# Minibinder design review: a DUF3168 domain-containing protein

The target was a DUF3168 domain-containing protein from Desulforhopalus singaporensis.

Target sequence: MKELLLAIESELKSKQSVVPEGNISIVPWESYLPSSSNTPAICIKDGPIDIVRLAGDTDEKTMHVLIAVWVQILDQPGSSVVGVDPDPGVLELAKLVCSILNDNMLSLSGMQDGYCIRERGSELMGAKTLTLQRKIVEFRYVWEVENNPT

Starting binder: SHYRVFLSMRQAKLLLQAIGEQVARGDDAFFRGMTDADRDAIKSLGRQFVAAEGDEERQEEIADRFRELMANTEDPAAQRSVNELLERLEQ

This is the structural model for those sequences.
């Protein structure tokens, strides 16, 4: 899981410039945003891992990853969803994340499959002093890892 | 590094209902490790929320205060306890 999260973070930092690298991070919970982060932001959270023992030599790991995209609401509520040029909405950011990560093996040996399996509806998050729009996209990765007794 | 916790109105209401019920039965496990300020404030908000049952406007005012507290707290124990409880409630 650690290698997968780091590879996703690296790929998102290197393959686009809409979200600054300082605003891309791995987080312990879906509702967390690092205090040093500004918007637009991308947060990466680990999900469940299911393991199936194959032919004795390999395990198949199905790994879930949640990716939250965040924008600040300043003036108009709808603009945080659809965007107002030049400012992206969460729908554009979610599409960008999927365009980078769908069918991307992340140069990880044994990675067999990875794509977005679910997009959650966006939500208004936070407090009266700072209200954010958040959208979560869920990815599933299938990773085959050899049990090498040598 | 420090985090800020951002909650929706729906999440805040779920949390406060559960917290208020825990406080009413004397269950302090949720508050373990919190600062006195955050513990006392969260307990008070939980009690007020449950006591305001049937008054949606009042409950939303209380939930907004909770959202403000969580977005501004630097207490890692409060942040952790809230997110662990929320995770159980949203399953």
């Amino acid at each position: 899981m650690k290698e997968l999260l780091l590879a996703i973070e690296s790929e998102l930092k290197s393959k686009q410039s809409v979200v600054p690298e300082g605003n891309i991070s791995i987080v312990p919970w879906e509702s967390y945003l690092p205090s040093s982060s500004n918007t637009p932001a991308i947060c990466i959270k680990d999900g469940p891992i299911d393991i199936v023992r194959l032919a004795g030599d390999t395990d198949e790991k199905t790994m879930h990853v949640l990716i939250a995209v965040w924008v600040q609401i300043l003036d108009q509520p709808g603009s945080s969803v659809v965007g107002v040029d030049p400012d992206p909405g969460v729908l554009e950011l979610a599409k960008l994340v999927c365009s980078i990560l769908n069918d991307n093996m992340l140069s990880l040996s044994g990675m067999q499959d990875g794509y977005c399996i679910r997009e959650r509806g966006s939500e208004l998050m936070g407090a009266k002093t700072l209200t954010l729009q958040r959208k979560i996209v869920e990815f599933r990765y299938v990773w085959e890892v050899e049990n090498n007794p040598t | 590094s420090h985090y800020r916790v951002f909650l929706s109105m729906r999440q805040a209401k779920l949390l406060l209902q559960a917290i208020g019920e825990q406080v009413a039965r004397g269950d302090d496990a949720f508050f373990r490790g919190m600062t006195d300020a955050d513990r006392d404030a969260i307990k008070s908000l939980g009690r007020q929320f449950v006591a305001a049952e049937g008054d949606e406007e009042r409950q939303e005012e209380i939930a907004d205060r909770f959202r403000e507290l969580m977005a501004n707290t630097e207490d890692p124990a409060a942040q952790r306890s809230v997110n662990e409880l929320l995770e159980r409630l949203e399953q």

Every structure here was computed, and every verdict on binding came from a prediction about the interface, not a measurement.

## Helix 4 and the N-terminal segment

The first design made the swaps E61D/R80H. Binder E61, in helix 3, had no stable target contact, while R80, in helix 4, lay against target W29. By the model's reckoning, the variant was a stronger binder than the start, and it became the running best. D61 stayed clear of the target, H80 packed and hydrogen-bonded with target Y32, and binder N83 gained a hydrogen bond to target S31. A compact polar ring may have suited the tyrosine, though neither swap was tested alone.

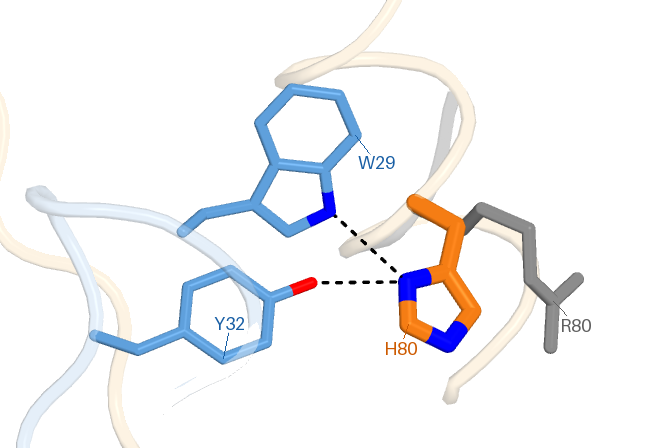
R80H near target W29 and Y32, with the old side chain gray, the new one orange and target residues blue. Each close-up shows one of several predicted models, with close polar atoms joined by dashes; only those that persist from model to model count as bonds in the text.

L7Y/R67H changed two residues that hydrogen-bonded to the backbone of target G126: loop residue L7 through its main chain, and helix 3 residue R67, which also packed there. Predicted affinity decreased relative to the running best, and the pair was dropped. Both bonds survived, Y7 reached target S31, and H67 added target A127. However, binder F6 lost its packing on target G126, as did binder E68 on target A127 and T129, suggesting a poorer fit along that loop.

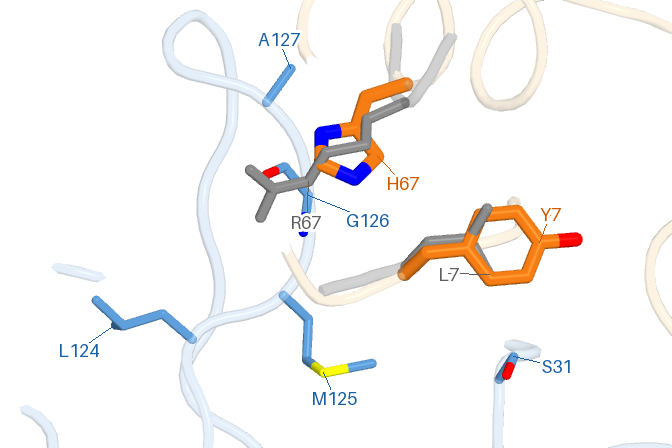
L7Y/R67H with target S31, M125, G126 and A127.

R4K altered the binder's strand, where R4 paired backbone to backbone with target L33. In a word, the prediction was worse, so R4 stayed. K4 kept the pairing and the charge, and binder H80 gained contact with target W29. Binder E68 no longer packed on target T129, and binder N83 lost its bond to target S31. The local contacts did not explain the decline.

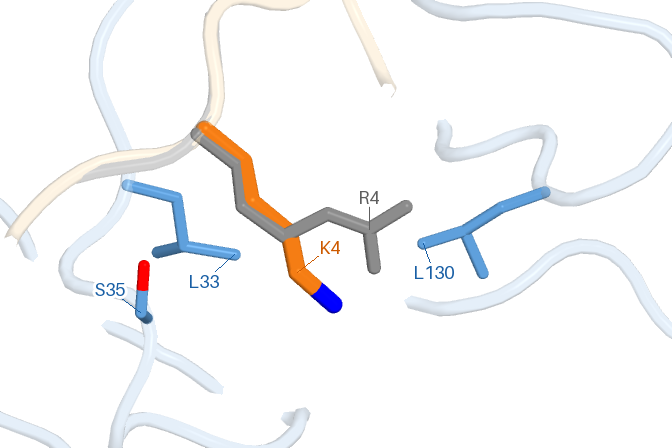
R4K with target L33, S35 and L130.

Q79I/E84D fell in helix 4, where the backbone of Q79 hydrogen-bonded to target Y32 and E84 rested on target W29. The variant was predicted to associate far less readily than the running best and was discarded. The model could not place it reliably, leaving no contacts to interpret. Isoleucine and aspartate both favor helices less than the residues they replaced, so a disturbed helix was one possibility.

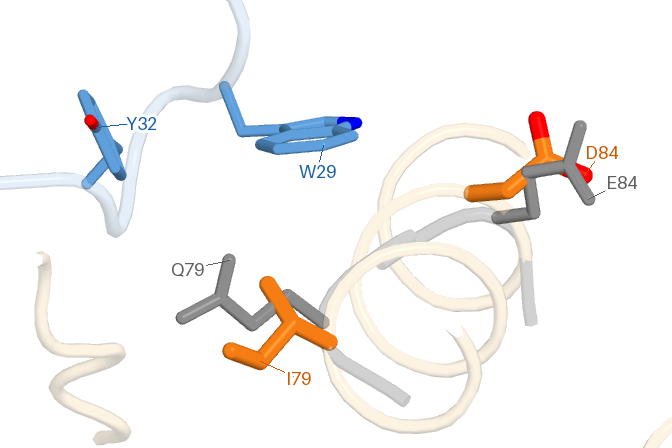
Q79I/E84D with target W29 and Y32.

Y3F/F6I changed two binder aromatics. Y3 lay across target P28, Y32 and P34 and bonded through its backbone to target S35. F6 paired with the backbone of target S31 and sat among L33, W70, M125, G126, L130 and L132. The model rated the variant a far weaker binder than the running best, and it was set aside. F3 kept its packing and added target V27, but lost the S35 bond. I6 kept the backbone pairing but no longer reached L33, G126 or L130. Helix 4 also lost bonds to target S31 and Y32. An underfilled hydrophobic pocket was a plausible cause, though the swaps were not separated.

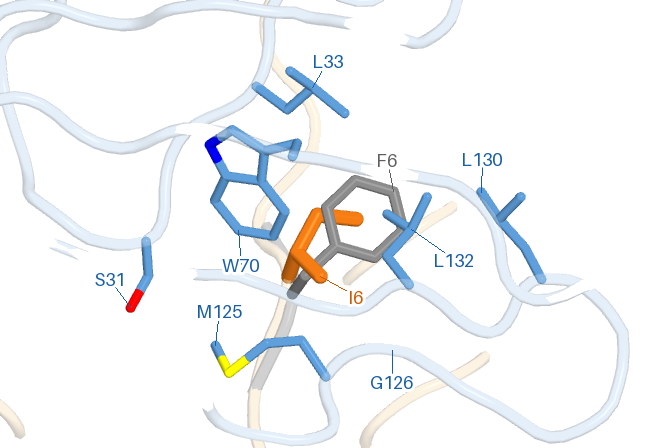
F6I among target L33, W70, M125, L130 and L132.

N83G/E84A trimmed helix 4. Binder N83 had packed on target W29 and Y32 and hydrogen-bonded to target S31, while E84 touched W29. Computed affinity fell relative to the running best, so neither swap was kept. G83 and A84 only grazed the target, and the S31 bond was gone. The small residues probably left the aromatic rings less covered, and glycine may have loosened the helix.

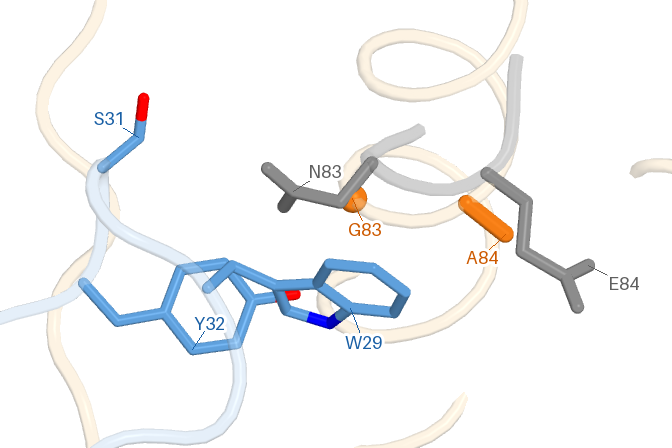
N83G/E84A with target W29, S31 and Y32.

## Helix 3 and the target's G126 loop

L7Y/A71I paired the tyrosine swap, at the residue bonded to target G126, with a change at binder A71, which had no lasting target contact. The prediction could be summed up as far better, and this became the running best. I71 packed on target G126, A127 and L130, while Y7 kept the backbone bond and leaned on target S31. Binder R4 gained a bond to the backbone of target S37, and binder V5 and D64 added packing, although N83 lost its S31 bond. The larger hydrophobic residue at 71 may have filled a gap beside the F6 pocket, but neither swap was tested alone.

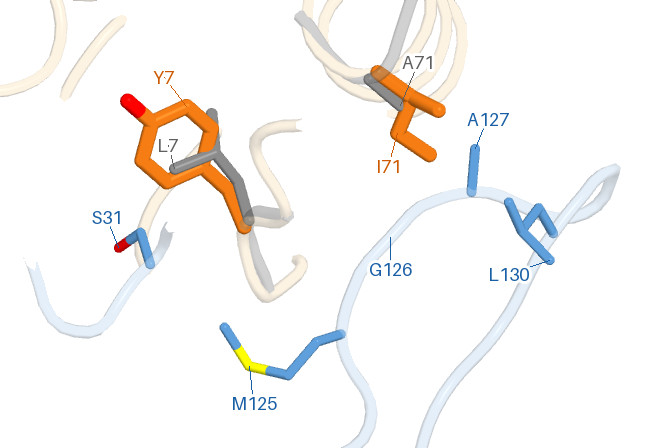
L7Y/A71I with target S31, G126, A127 and L130.

R67I replaced a binder arginine that hydrogen-bonded to the backbone of target G126 and packed on G126 and A127. The variant was expected to associate about as readily as the running best and was not adopted. I67 kept the packing without the bond. Binder F6 and I71 lost some contact with the loop, while binder N83 gained a bond to target Y32. The arginine's charge and bond appeared dispensable.

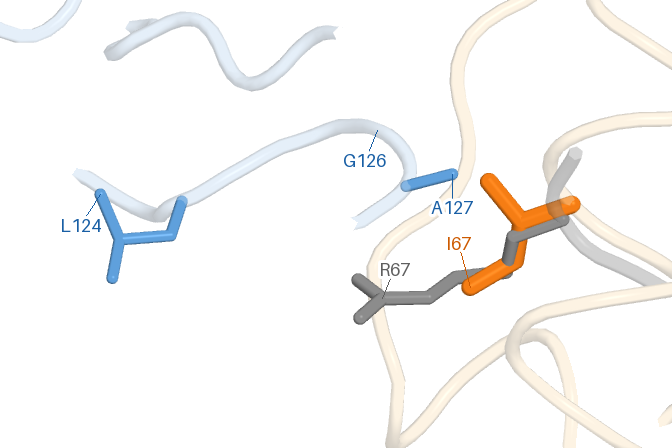
R67I with target L124, G126 and A127.

In S1G/E68K, binder S1 had bonded through its backbone to target S35, and E68 had packed and hydrogen-bonded with target T129. By the model's reckoning, this was about as good a binder as the running best, which stayed in place. G1 only brushed S35, K68 kept just the packing, and binder N83 again bonded to target Y32. Tolerance of a charge reversal suggested that position 68 depended little on charge.

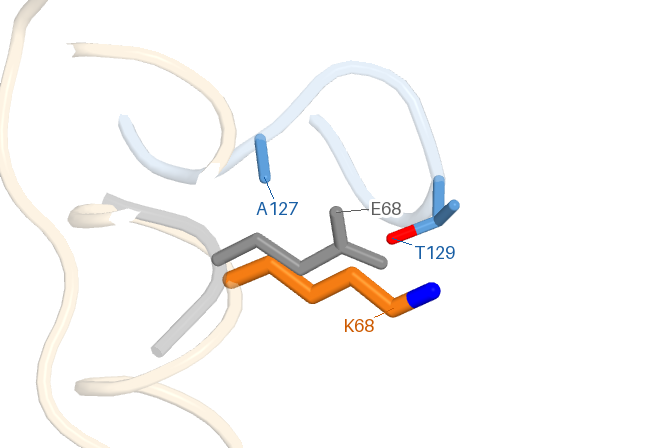
E68K with target A127 and T129.

R67N returned to the binder arginine against target G126 and A127. Predicted affinity increased relative to the running best, and the swap was carried forward. N67 kept both the packing and the bond to the G126 backbone. Binder N83 bonded to target Y32, and binder I71 lost target A127. A short amide might make the same bond with less loss of flexibility than arginine. The contacts alone did not explain the gain, since H67 had also bonded to G126 and the N83 bond had appeared in neutral designs.

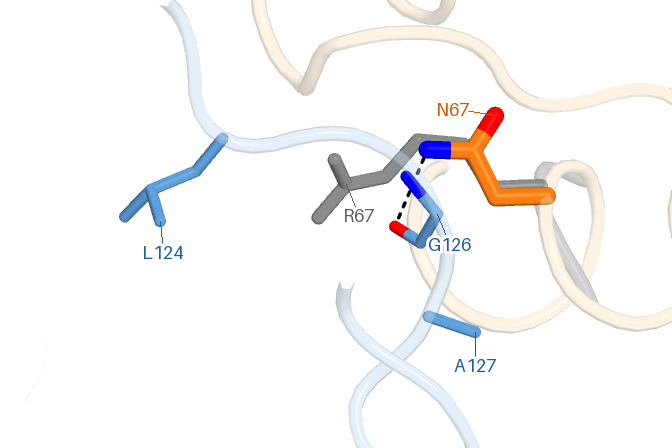
R67N with target L124, G126 and A127.

## The strand pairing and its flanks

H2P changed a binder loop residue whose main chain hydrogen-bonded to target S35. In a word, the prediction was neutral, and H2 was retained. P2 made the same bonds, although binder N83 lost its bond to target Y32. The position seemed to contribute mainly through backbone that proline could still present.

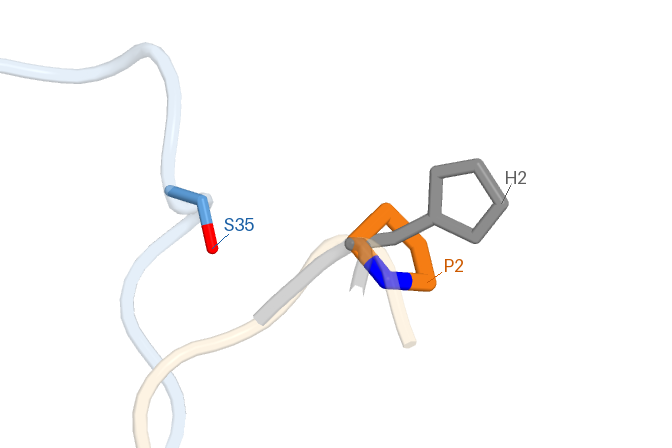
H2P beside target S35.

F6G/N67I removed the binder ring seated among target L33, W70, M125, L130 and L132, along with the amide bonded to target G126. The variant was predicted to associate far less readily than the running best and was dropped. No trustworthy bound arrangement emerged. Isoleucine at 67 had earlier allowed a bound model, so an emptied pocket was the likelier explanation, though losing N67 may have added to it.

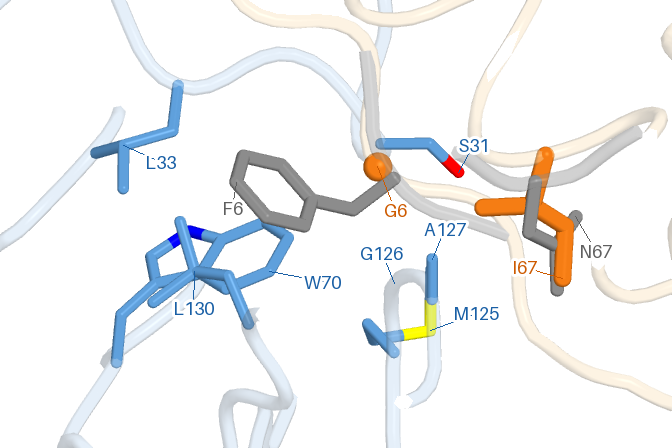
F6G/N67I with target L33, W70, M125, G126, A127 and L130.

R4K/E87D revisited binder R4, now bonded to the backbones of both target L33 and S37, and shortened helix 4 residue E87, which lay on target W29. The model judged it roughly as good a binder as the running best, and it was not kept. K4 held the L33 pairing but lost S37, D87 still touched W29, and binder N83 lost its Y32 bond. R4K alone had been unfavorable earlier, so its effect may have depended on the surrounding sequence.

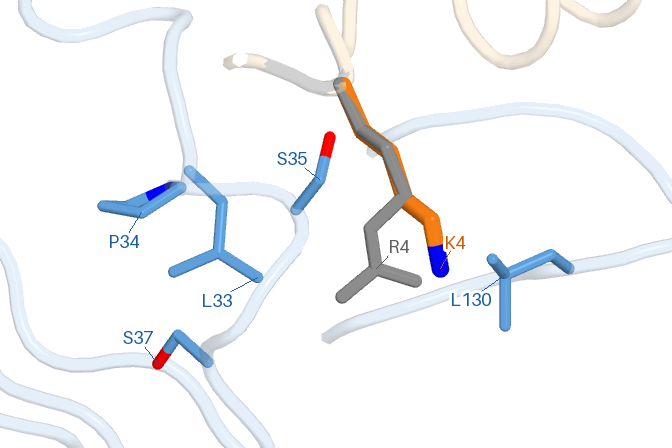
R4K with target L33, P34, S35 and S37.

R4T/V5K changed that same arginine and its strand neighbor V5, which packed on target S31 and Y32. Computed affinity dropped sharply relative to the running best, and the pair was rejected. T4 kept only the L33 pairing, and K5 touched only Y32. Binder F6 lost target G126, and binder Q79 lost its bond to target Y32. A long, charged side chain may have fitted poorly in valine's place, though T4 could have contributed.

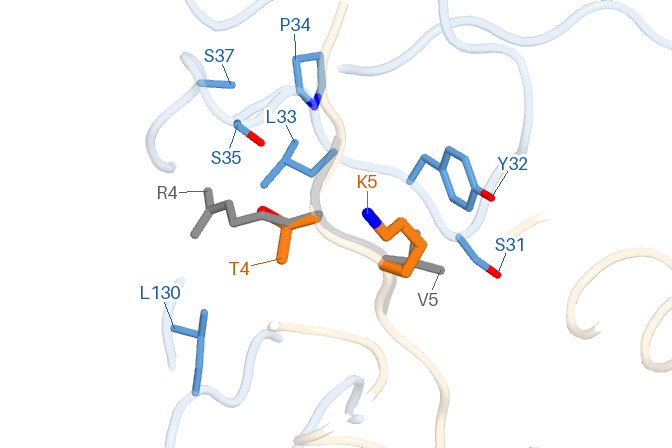
R4T/V5K with target S31, Y32, L33 and S37.

L86I altered a helix 4 residue that only skimmed target S31. The prediction amounted to neutral, and L86 stayed. I86 had no persistent target contact, and binder E87 came close to the like-charged target E30. The position was probably too peripheral for so conservative a swap to matter.

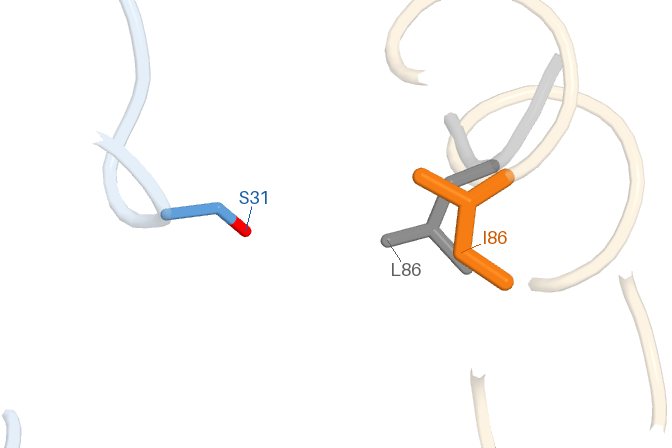
L86I near target S31.

Y3L/V5F moved the strand's aromatic ring. Binder Y3 had covered target P28, Y32 and P34 and bonded to S35, while V5 packed on target S31 and Y32. The variant was expected to associate much less readily than the running best and was discarded. L3 retained only Y32. F5 added target W29, but binder Q79 and N83 lost their hold on Y32. Leucine probably covered the prolines poorly, and phenylalanine may have crowded helix 4; the two effects could not be separated.

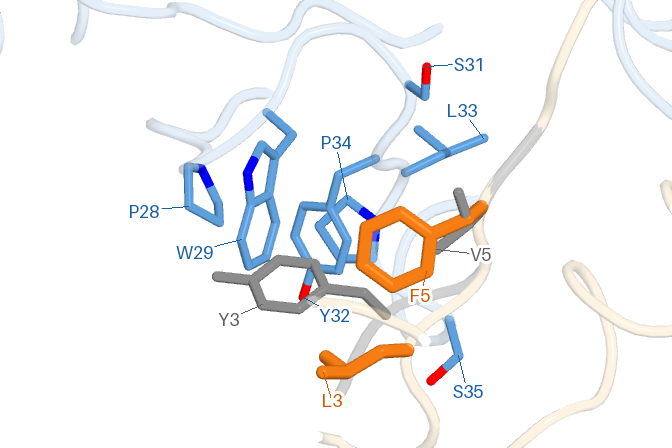
Y3L/V5F with target P28, W29, S31, Y32 and P34.

R4Q/E84I replaced the binder arginine bonded to target L33 and S37, and a glutamate by then only faintly touching target W29. By the model's reckoning, the variant about matched the running best as a binder, and it was not adopted. Q4 kept the L33 pairing without the S37 bond, and I84 packed on W29. The two changes may have offset each other, or each may have mattered little.

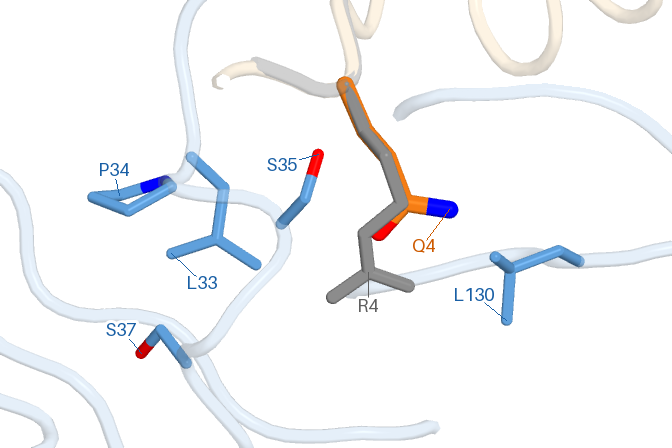
R4Q with target L33, P34, S35 and S37.

## The complex as a whole

The overall best design carried L7Y/E61D/R67N/A71I/R80H. It was predicted to bind far better than the start, with a confidently modelled interface.

Final binder: SHYRVFYSMRQAKLLLQAIGEQVARGDDAFFRGMTDADRDAIKSLGRQFVAAEGDEERQEDIADRFNELMINTEDPAAQHSVNELLERLEQ

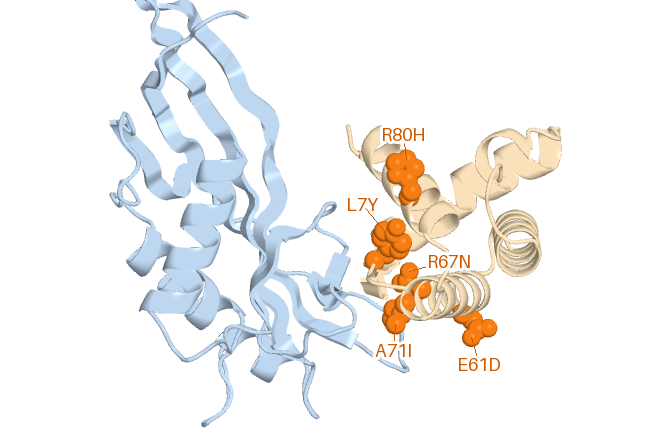
The final complex, with the target pale blue, the binder pale orange and side chains that differ from the start as orange spheres.

## What the target wants from a binder

The predictions favored an N-terminal segment whose backbone paired with target S31, L33, S35 and G126. They favored an aromatic at binder 3 over target P28, Y32 and P34, a compact hydrophobic residue at 5, and phenylalanine at 6 in the pocket around target W70 and M125. Every design that changed binder 3, 5 or 6 fared far worse, although each carried two swaps.

Along the target's G126 loop, the favored residues were a short hydrogen-bonding amide at binder 67 and isoleucine at 71, the latter together with tyrosine at 7. The salt bridge from binder R10 to target E123 and the contacts from binder D64 to target A127 and K128 were present but untested. Against target W29 and Y32, the predictions favored keeping binder Q79 and N83, with H80 introduced alongside D61.

Binder positions 1, 2, 68, 86 and 87 tolerated the swaps tried, and position 4 gave mixed results. The predictions argued against shrinking the aromatics at 3 and 6, placing bulk or charge at 5, and stripping side chains from the face of helix 4 that met the target.